# Substitutions in a minibinder against Robertkochia dihydrofolate reductase

The target was dihydrofolate reductase from Robertkochia.

Target sequence: MKNVILYVASSLDGYVATPDHGVKWLETLENPDGTDYGYQDFIAGIDTIIMGRKSYEVVRNFDMAWPYADKQVYIVSRQHDLVIDTPNTQLLKGDLLEEIEKLKNVWGDKNIWLLGGGLTTRSLLEHQCIEELMLFTAPVLLGEGIPLFPASKMKIKLSLIDHKAYPSGMTFNHYRIIKE

Starting minibinder sequence: MKLPEAAIYFKSKDPKVVEKLREDLKDIAEEFEKIGSNYQVVFKSKEALLNYLKSKNGLEKYKSKDGFSIVVYIGGKQKYAWSPNGSYKLLRFI

Predicted starting complex, target first:
């Protein structure tokens, strides 16, 4: 069974972007070691990407060629008039829980990357569809922005698998979600 | 769908760059297709793509063109990516 992994960076105060969906605070972070923060190892283990509609629109509109053409991309959206103009990309149609469970049961040795955003993340957490959190915390307080974890009434326990600090001031926490 | 053994995806804001690439690649490309704002080029073989990438007149002349960016796939894996502002480095966090 494939794991669904949330792999994402946020500010120390829990935002993935400024209110205008900007990420300059990540772009300007000095990287003394030139590390990729383990990204190449992570992405090599991924064959499927799940993202919300707003996250898709942000990534699609970057001034760059599509970087996920070797992955199967699924978009979670209630709106079906979304323009999809990237390879191997489709709407995740049907009941979210049922469809995610089908994806997790596809044979293979690679996993599913939950790219974001916060509403899709909250929905998958509420349905207990996420197995791991790979969280990068940047050394910045944004004060406001797009929350990584929007408000939810669910209390979810985590078990720490690994931790690392980087010379850039970025910290990394790898959690397993404890299912009750 | 599985990626072909040799492909590139690119963006360009300049139609002249697209036309030049189509002409440059016409004898080694199997498909040259627009998909949204991207162009997909499927090469006749892995060796054809590798030889093009090593040529002195390959991709280097396009890196100075406004709005050009590219991802190269060999053996079904991303092997090379370039953009003028290095935005591919940020994708590991989005």
């Amino acid at each position: 069974m494939k794991n669904v992994i949330l792999y994402v960076a946020s500010s120390l105060d829990g935002y993935v972007a400024t209110p205008d969906h900007g990420v300059k605070w990540l772009e300007t972070l000095e990287n003394p070691d030139g590390t990729d923060y383990g990204y190449q190892d992570f992405i090599a283990g991924i064959d499927t990407i799940i993202m919300g509609r707003k996250s898709y629109e942000v990534v699609r509109n970057f001034d760059m060629a599509w970087p996920y053409a070797d992955k199967q991309v699924y978009i979670v959206s209630r709106q079906h008039d979304l323009v999809i103009d990237t390879p191997n990309t489709q709407l995740l149609k049907g009941d979210l829980l049922e469809e995610i469970e089908k994806l997790k049961n596809v044979w293979g040795d690679k996993n599913i990357w939950l790219l974001g955003g916060g509403l899709t993340t909250r929905s998958l957490l509420e349905h207990q569809c996420i197995e791991e959190l790979m969280l990068f915390t940047a050394p910045v307080l944004l004060g406001e922005g797009i929350p990584l974890f929007p408000a939810s009434k669910m209390k979810i326990k985590l078990s720490l698998i690994d931790h690392k600090a980087y010379p850039s001031g970025m910290t990394f926490n790898h959690y397993r979600i404890i299912k009750e | 769908m599985k990626l072909p053994e040799a492909a590139i995806y690119f963006k360009s804001k300049d139609p002249k760059v697209v036309e030049k690439l189509r002409e440059d690649l016409k004898d080694i490309a199997e498909e040259f297709e627009k998909i949204g704002s991207n162009y997909q080029v499927v090469f006749k073989s892995k060796e054809a793509l590798l030889n093009y990438l090593k040529s002195k007149n390959g991709l280097e002349k396009y890196k100075s063109k406004d709005g050009f960016s590219i991802v190269v796939y060999i053996g079904g894996k991303q092997k090379y990516a370039w953009s003028p502002n290095g935005s591919y480095k940020l994708l590991r966090f989005i």

All structures and binding effects described here came from computation rather than measurement.

## Trial 1: L90->K

L90, in the binder's fourth helix, was replaced by lysine. The starting design had no reliable placement on the target, so the leucine's contacts were unknown. The substitution was computed to be roughly neutral. The placement stayed uncertain, and the starting design remained the current lead.

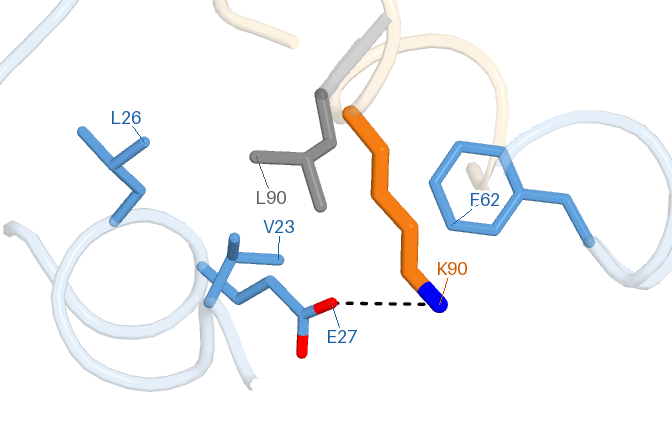
L90->K with target V23, L26, E27 and F62, showing the old side chain in gray, the new one in orange and target residues in blue. Only one of the repeated predictions is pictured each time, with dashes for its possible hydrogen bonds; the text counts only contacts that most of the models share.

## Trial 2: S69->Q, Y73->F and F93->Y

Binder residues S69 and Y73 lay in the fourth strand and F93 in the C-terminal loop, all without known partners. Together, the substitutions were computed to be unfavorable. Neither the longer polar side chain nor the aromatic exchanges settled the binder's position, and their effects could not be separated.

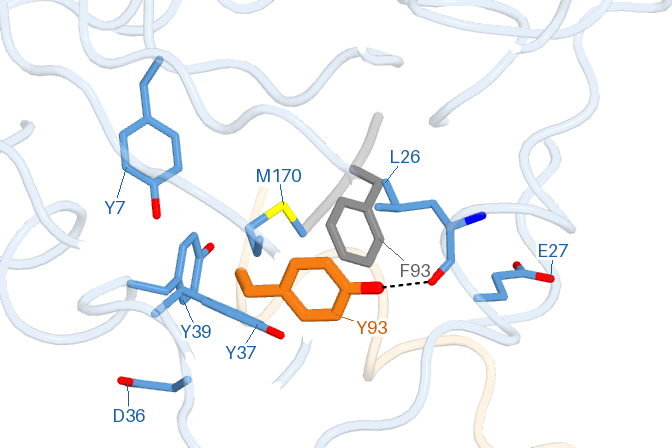
F93->Y, with the old binder overlaid on the new pose, among target residues including Y37, Y39 and M170.

## Trial 3: I35->N, Y73->H and R92->Q

This trial altered the binder's I35 in the second strand, Y73 in the fourth and R92 in the terminal loop, none with established contacts. The variant was expected to be a weaker binder. It had lost hydrophobic surface and a positive charge, but no trustworthy complex showed whether either mattered.

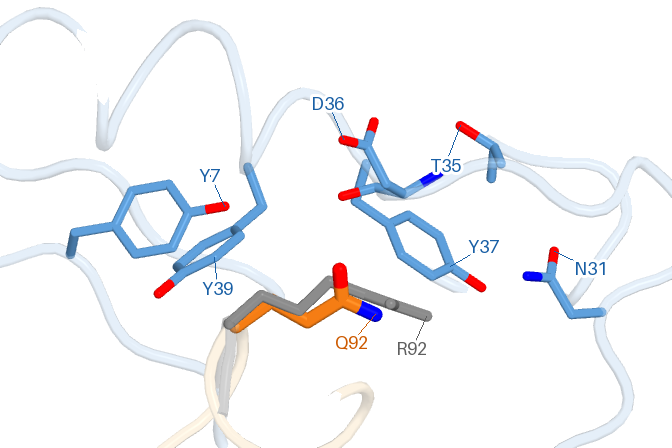
R92->Q with target residues including D36, Y37 and Y39.

## Trial 4: I35->H

Binder I35, whose partners were unknown, was changed alone to histidine. The computed effect was negligible. The polar ring gave no defined binding arrangement, and the current lead was kept.

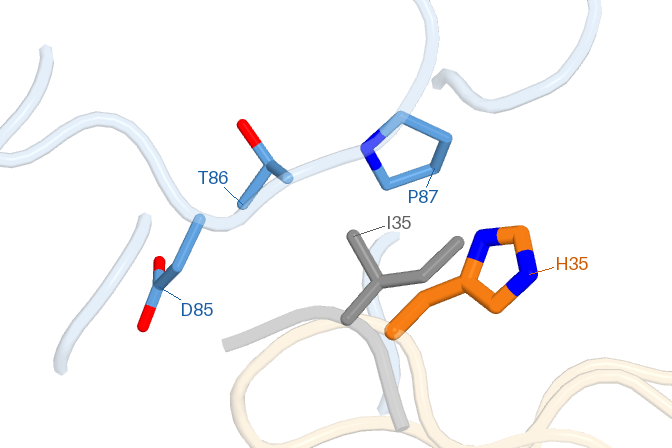
I35->H with target D85, T86 and P87.

## Trial 5: K11->E

Glutamate replaced K11, a residue of the binder's first strand with no assignable contacts. A weaker binder was expected from this charge reversal. The complex remained too uncertain to supply a structural reason.

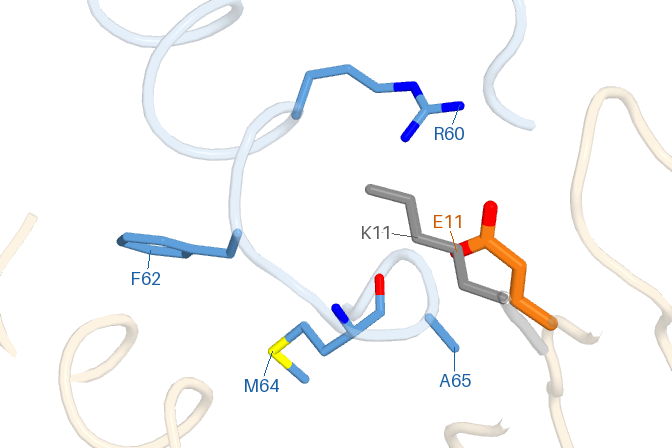
K11->E with target R60, F62, M64 and A65.

## Trial 6: L3->A

L3, in the binder's N-terminal loop and without a known partner, was shortened to alanine. Predicted binding was essentially unchanged. With the binder still poorly located, this said little about the position, and the substitution was not retained.

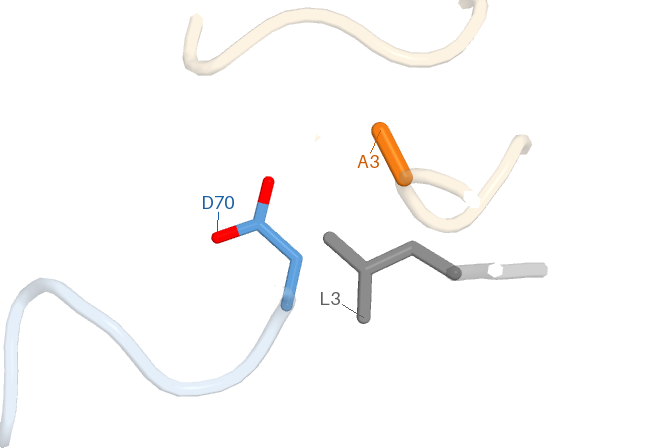
L3->A near target D70, with the old binder superimposed on the new pose.

## Trial 7: K11->D

Binder K11, its contacts still undefined, was exchanged for aspartate. Like glutamate, this was computed to be unfavorable, and no dependable interface emerged. The two results suggested that negative charge, or the loss of the lysine's amino group, mattered more than side-chain length.

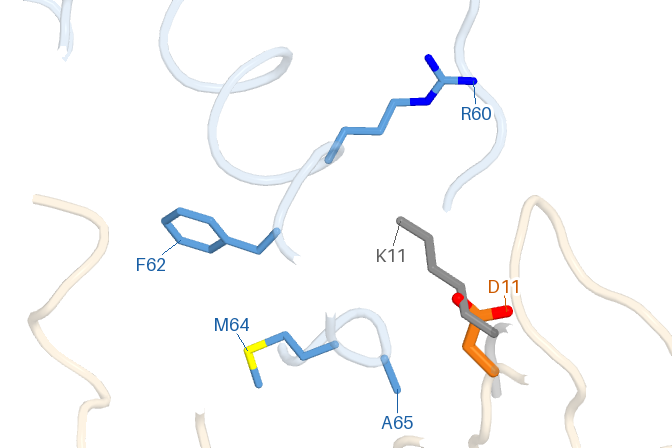
K11->D with target R60, F62, M64 and A65.

## Trial 8: I70->N

Asparagine took the place of I70, a residue of the binder's fourth strand with no identified target partner. The result was expected to be a weaker binder. No contacts could be assigned, although asparagine generally suits strands less well than isoleucine and may have unsettled the fold.

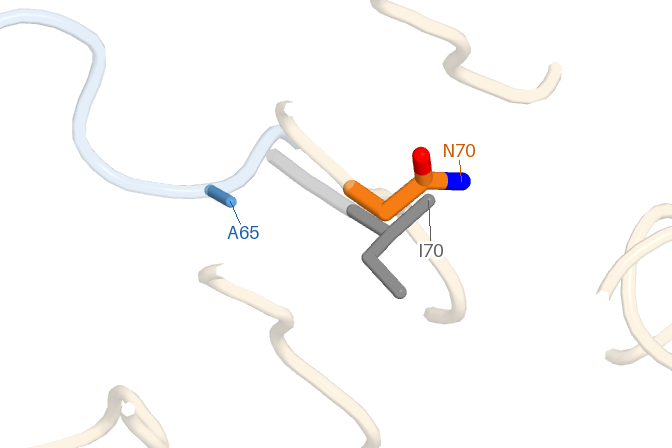
I70->N with target A65.

## Trial 9: K77->E

The charge of K77, in the binder's fifth strand and without known contacts, was reversed. This substitution was computed to be favorable, and the variant became the current lead. The binder now took a defined position, with E77 just grazing target D70. A marginal contact between acidic residues did not explain the gain, though the reversal may have suited the wider electrostatic surroundings.

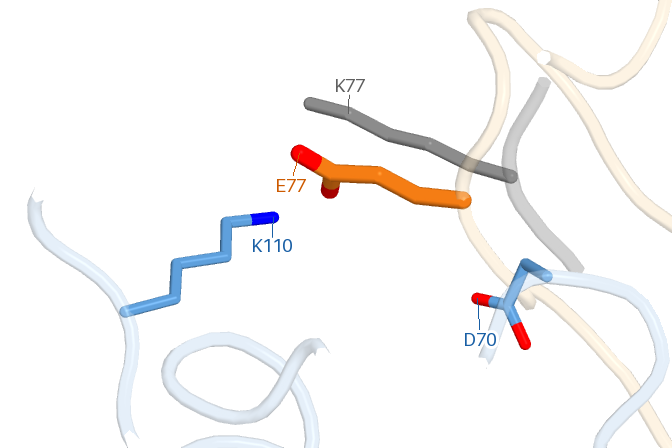
K77->E with target D70 and K110.

## Trial 10: L3->I, Q40->R and Y73->V

In the current lead, binder L3 rested against target A69 and D70. Y73 touched the same residues and hydrogen-bonded to the A69 backbone, while Q40, in the third strand, had no persistent partner. The triple variant was expected to be a much stronger binder and became the current lead, retaining E77.

I3 lay against target D70 and N88, V73 kept only a nonpolar contact with A69, and R40 made no lasting contact. Elsewhere, the backbone of binder M1 gained a hydrogen bond to target Q72, and binder I35 met target T86 and P87. E77 formed a salt bridge with target K110 in this complex. The smaller valine may have let the binder seat more closely, but no substitution was tested alone.

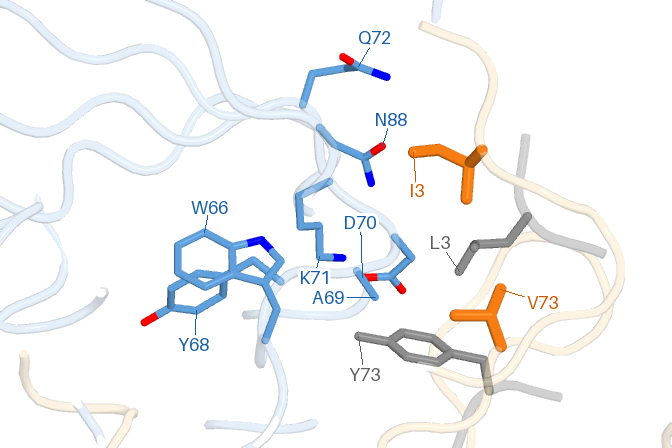
L3->I and Y73->V with target residues including A69, D70, Q72 and N88.

## Trial 11: N38->S

N38, in the binder's third strand, hydrogen-bonded to the backbone of target W66 and nestled against W66 and P87. Its replacement by serine was computed to be strongly unfavorable. S38 only brushed target A65. Serine was probably too short to reach the backbone or fill the space that the amide had occupied.

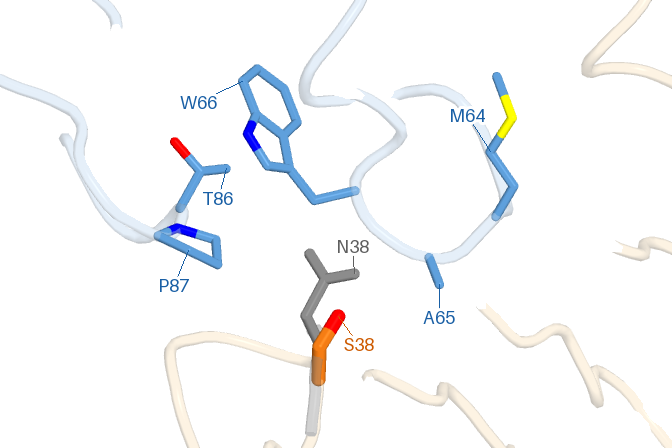
N38->S with target residues including A65, W66 and P87.

## Trial 12: Y9->F

Y9, in the binder's first strand, lay against target A69 and P87. With phenylalanine in its place, a far weaker binder was expected. F9 touched the same residues, so the contacts did not account for the loss. The hydroxyl was the only chemical difference, implying that it had some role in the interface or the binder's own structure.

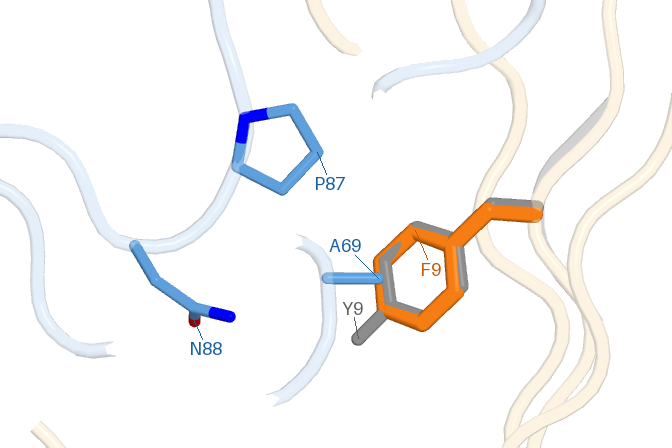
Y9->F with target A69, P87 and N88.

## Trial 13: Q78->I, K89->D and R92->P

Binder Q78, in the fifth strand, touched target D70 and hydrogen-bonded to it through its own backbone. K89, in the fourth helix, had no regular partner, and R92 lay along target D36, Y37 and Y39. The combination was computed to be about neutral and was not adopted.

I78 preserved both interactions, as a backbone hydrogen bond need not depend on the side chain. D89 stayed out of contact, and P92 retained only Y39. Binder L91 also reached target Y39, while V73 left target A69, so gains and losses may have balanced.

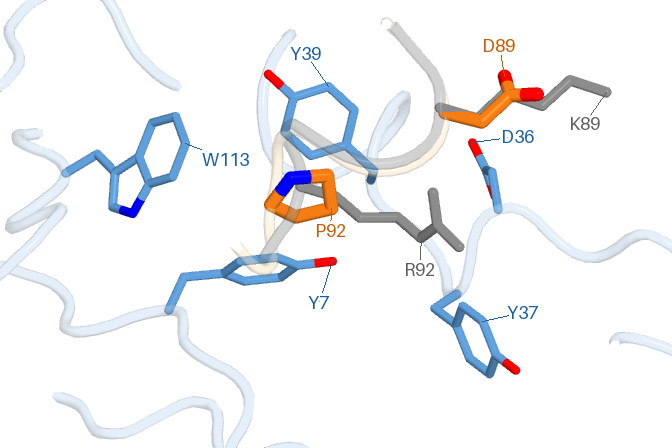
R92->P and K89->D with target residues including D36, Y37 and Y39.

## Trial 14: K2->Y, F10->V and V71->A

Binder K2, in the N-terminal loop, lightly touched target Q72. F10, in the first strand, skimmed target A65, against which V71 of the fourth strand sat firmly. These substitutions were jointly computed to be unfavorable.

The binder shifted. Y2 made a backbone hydrogen bond to target N88, but V10 lost steady contact and A71 only grazed target A65 and W66. Hydrogen bonds from binder M1 to target Q72 and from binder K11 to the target M64 backbone disappeared, as did binder N38's contact with target P87. Shrinking the side chains around A65 may have loosened the fit, although Y2 could also have contributed.

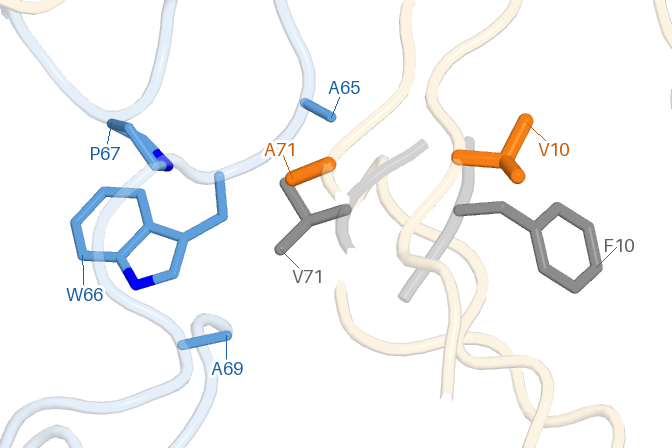
V71->A and F10->V with target A65, W66, P67 and A69.

## Trial 15: I35->R, L90->D and L91->M

Binder I35 covered target T86 and P87. In the fourth helix, L90 leaned on target L26 and E27, and L91 on target F62, M64 and P67. The variant was expected to be a much weaker binder, and its position could no longer be assigned reliably. Aspartate may have been repelled by E27, or arginine and methionine may have fitted their largely nonpolar sites poorly, but the trial could not distinguish these causes.

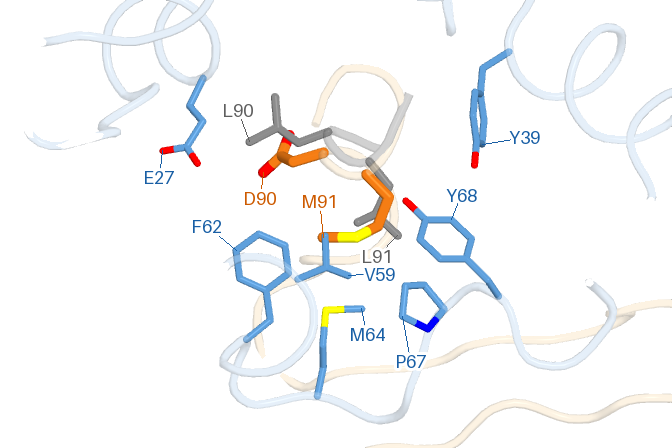
L91->M and L90->D with target residues including E27, F62, M64 and P67.

## Trial 16: L50->E, Y88->S and L90->R

L50, in the binder's second helix, had no sustained target contact. Y88, in the fourth helix, lay on target M64 and P67 and hydrogen-bonded to the A65 backbone, while L90 touched target L26 and E27. Little net change was computed, and the current lead stood.

Neither E50 nor S88 held a contact. R90 gave up L26 but formed a salt bridge with E27, and binder M1 gained a contact with target Q90. These gains may have offset the loss of the tyrosine, so Y88 could not be assumed dispensable.

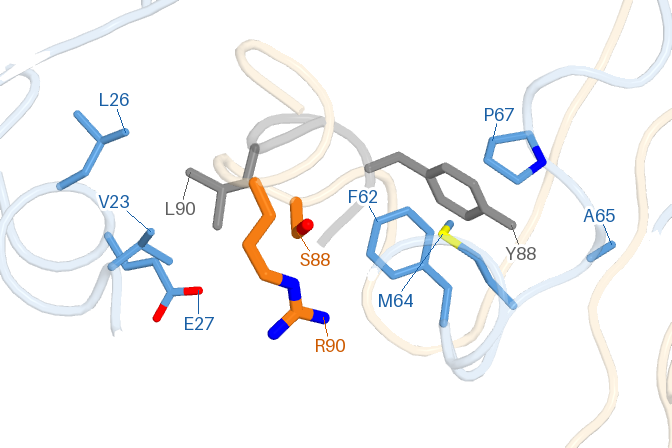
L90->R and Y88->S with target residues including L26, E27, M64, A65 and P67.

## The resulting design and what the target favored

The best design came from trial 10 and carried L3->I, Q40->R, Y73->V and K77->E. It had a confidently modelled interface and was expected to be a much stronger binder than the starting design.

Final minibinder sequence: MKIPEAAIYFKSKDPKVVEKLREDLKDIAEEFEKIGSNYRVVFKSKEALLNYLKSKNGLEKYKSKDGFSIVVVIGGEQKYAWSPNGSYKLLRFI

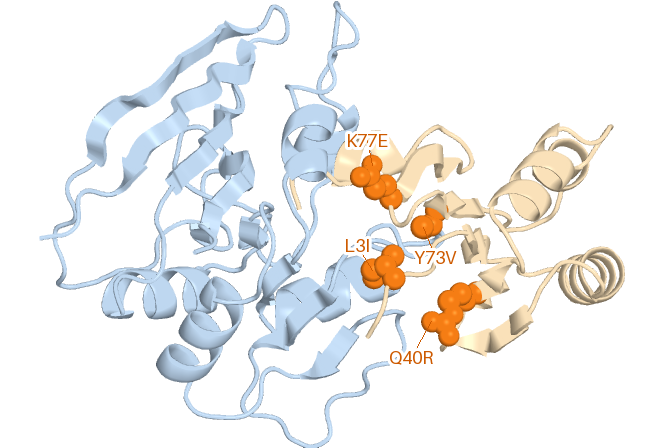
The whole final complex, with the target in pale blue, the binder in pale orange and side chains that differ from the start as orange spheres.

The modelled interface centered on the target loop from F62 to D70 and on T86 to N88. The predictions most clearly favored asparagine at binder position 38, reaching the target W66 backbone, and tyrosine at 9, against target A69 and P87. They also favored glutamate at 77, opposite target K110, and lysine over acidic residues at 11, which donated hydrogen bonds to the backbone of target F62 and M64. Isoleucine at 3, arginine at 40 and valine at 73 were favored only as a set.

Less directly, the models supported hydrophobic side chains at binder positions 35, 71 and 91, covering target P87, A65 and the F62, M64 and P67 patch, respectively. Binder K13 paired with target D63, and F93 lay among target A9, Y37, F136 and M170, though neither was tested in isolation. Position 90 appeared to accept leucine or a basic residue beside target E27.

The predictions argued against shortening binder N38, removing the hydroxyl of Y9, making position 11 acidic or replacing I70 with asparagine. More tentatively, they disfavored reducing bulk around target A65 and placing an acid next to target E27.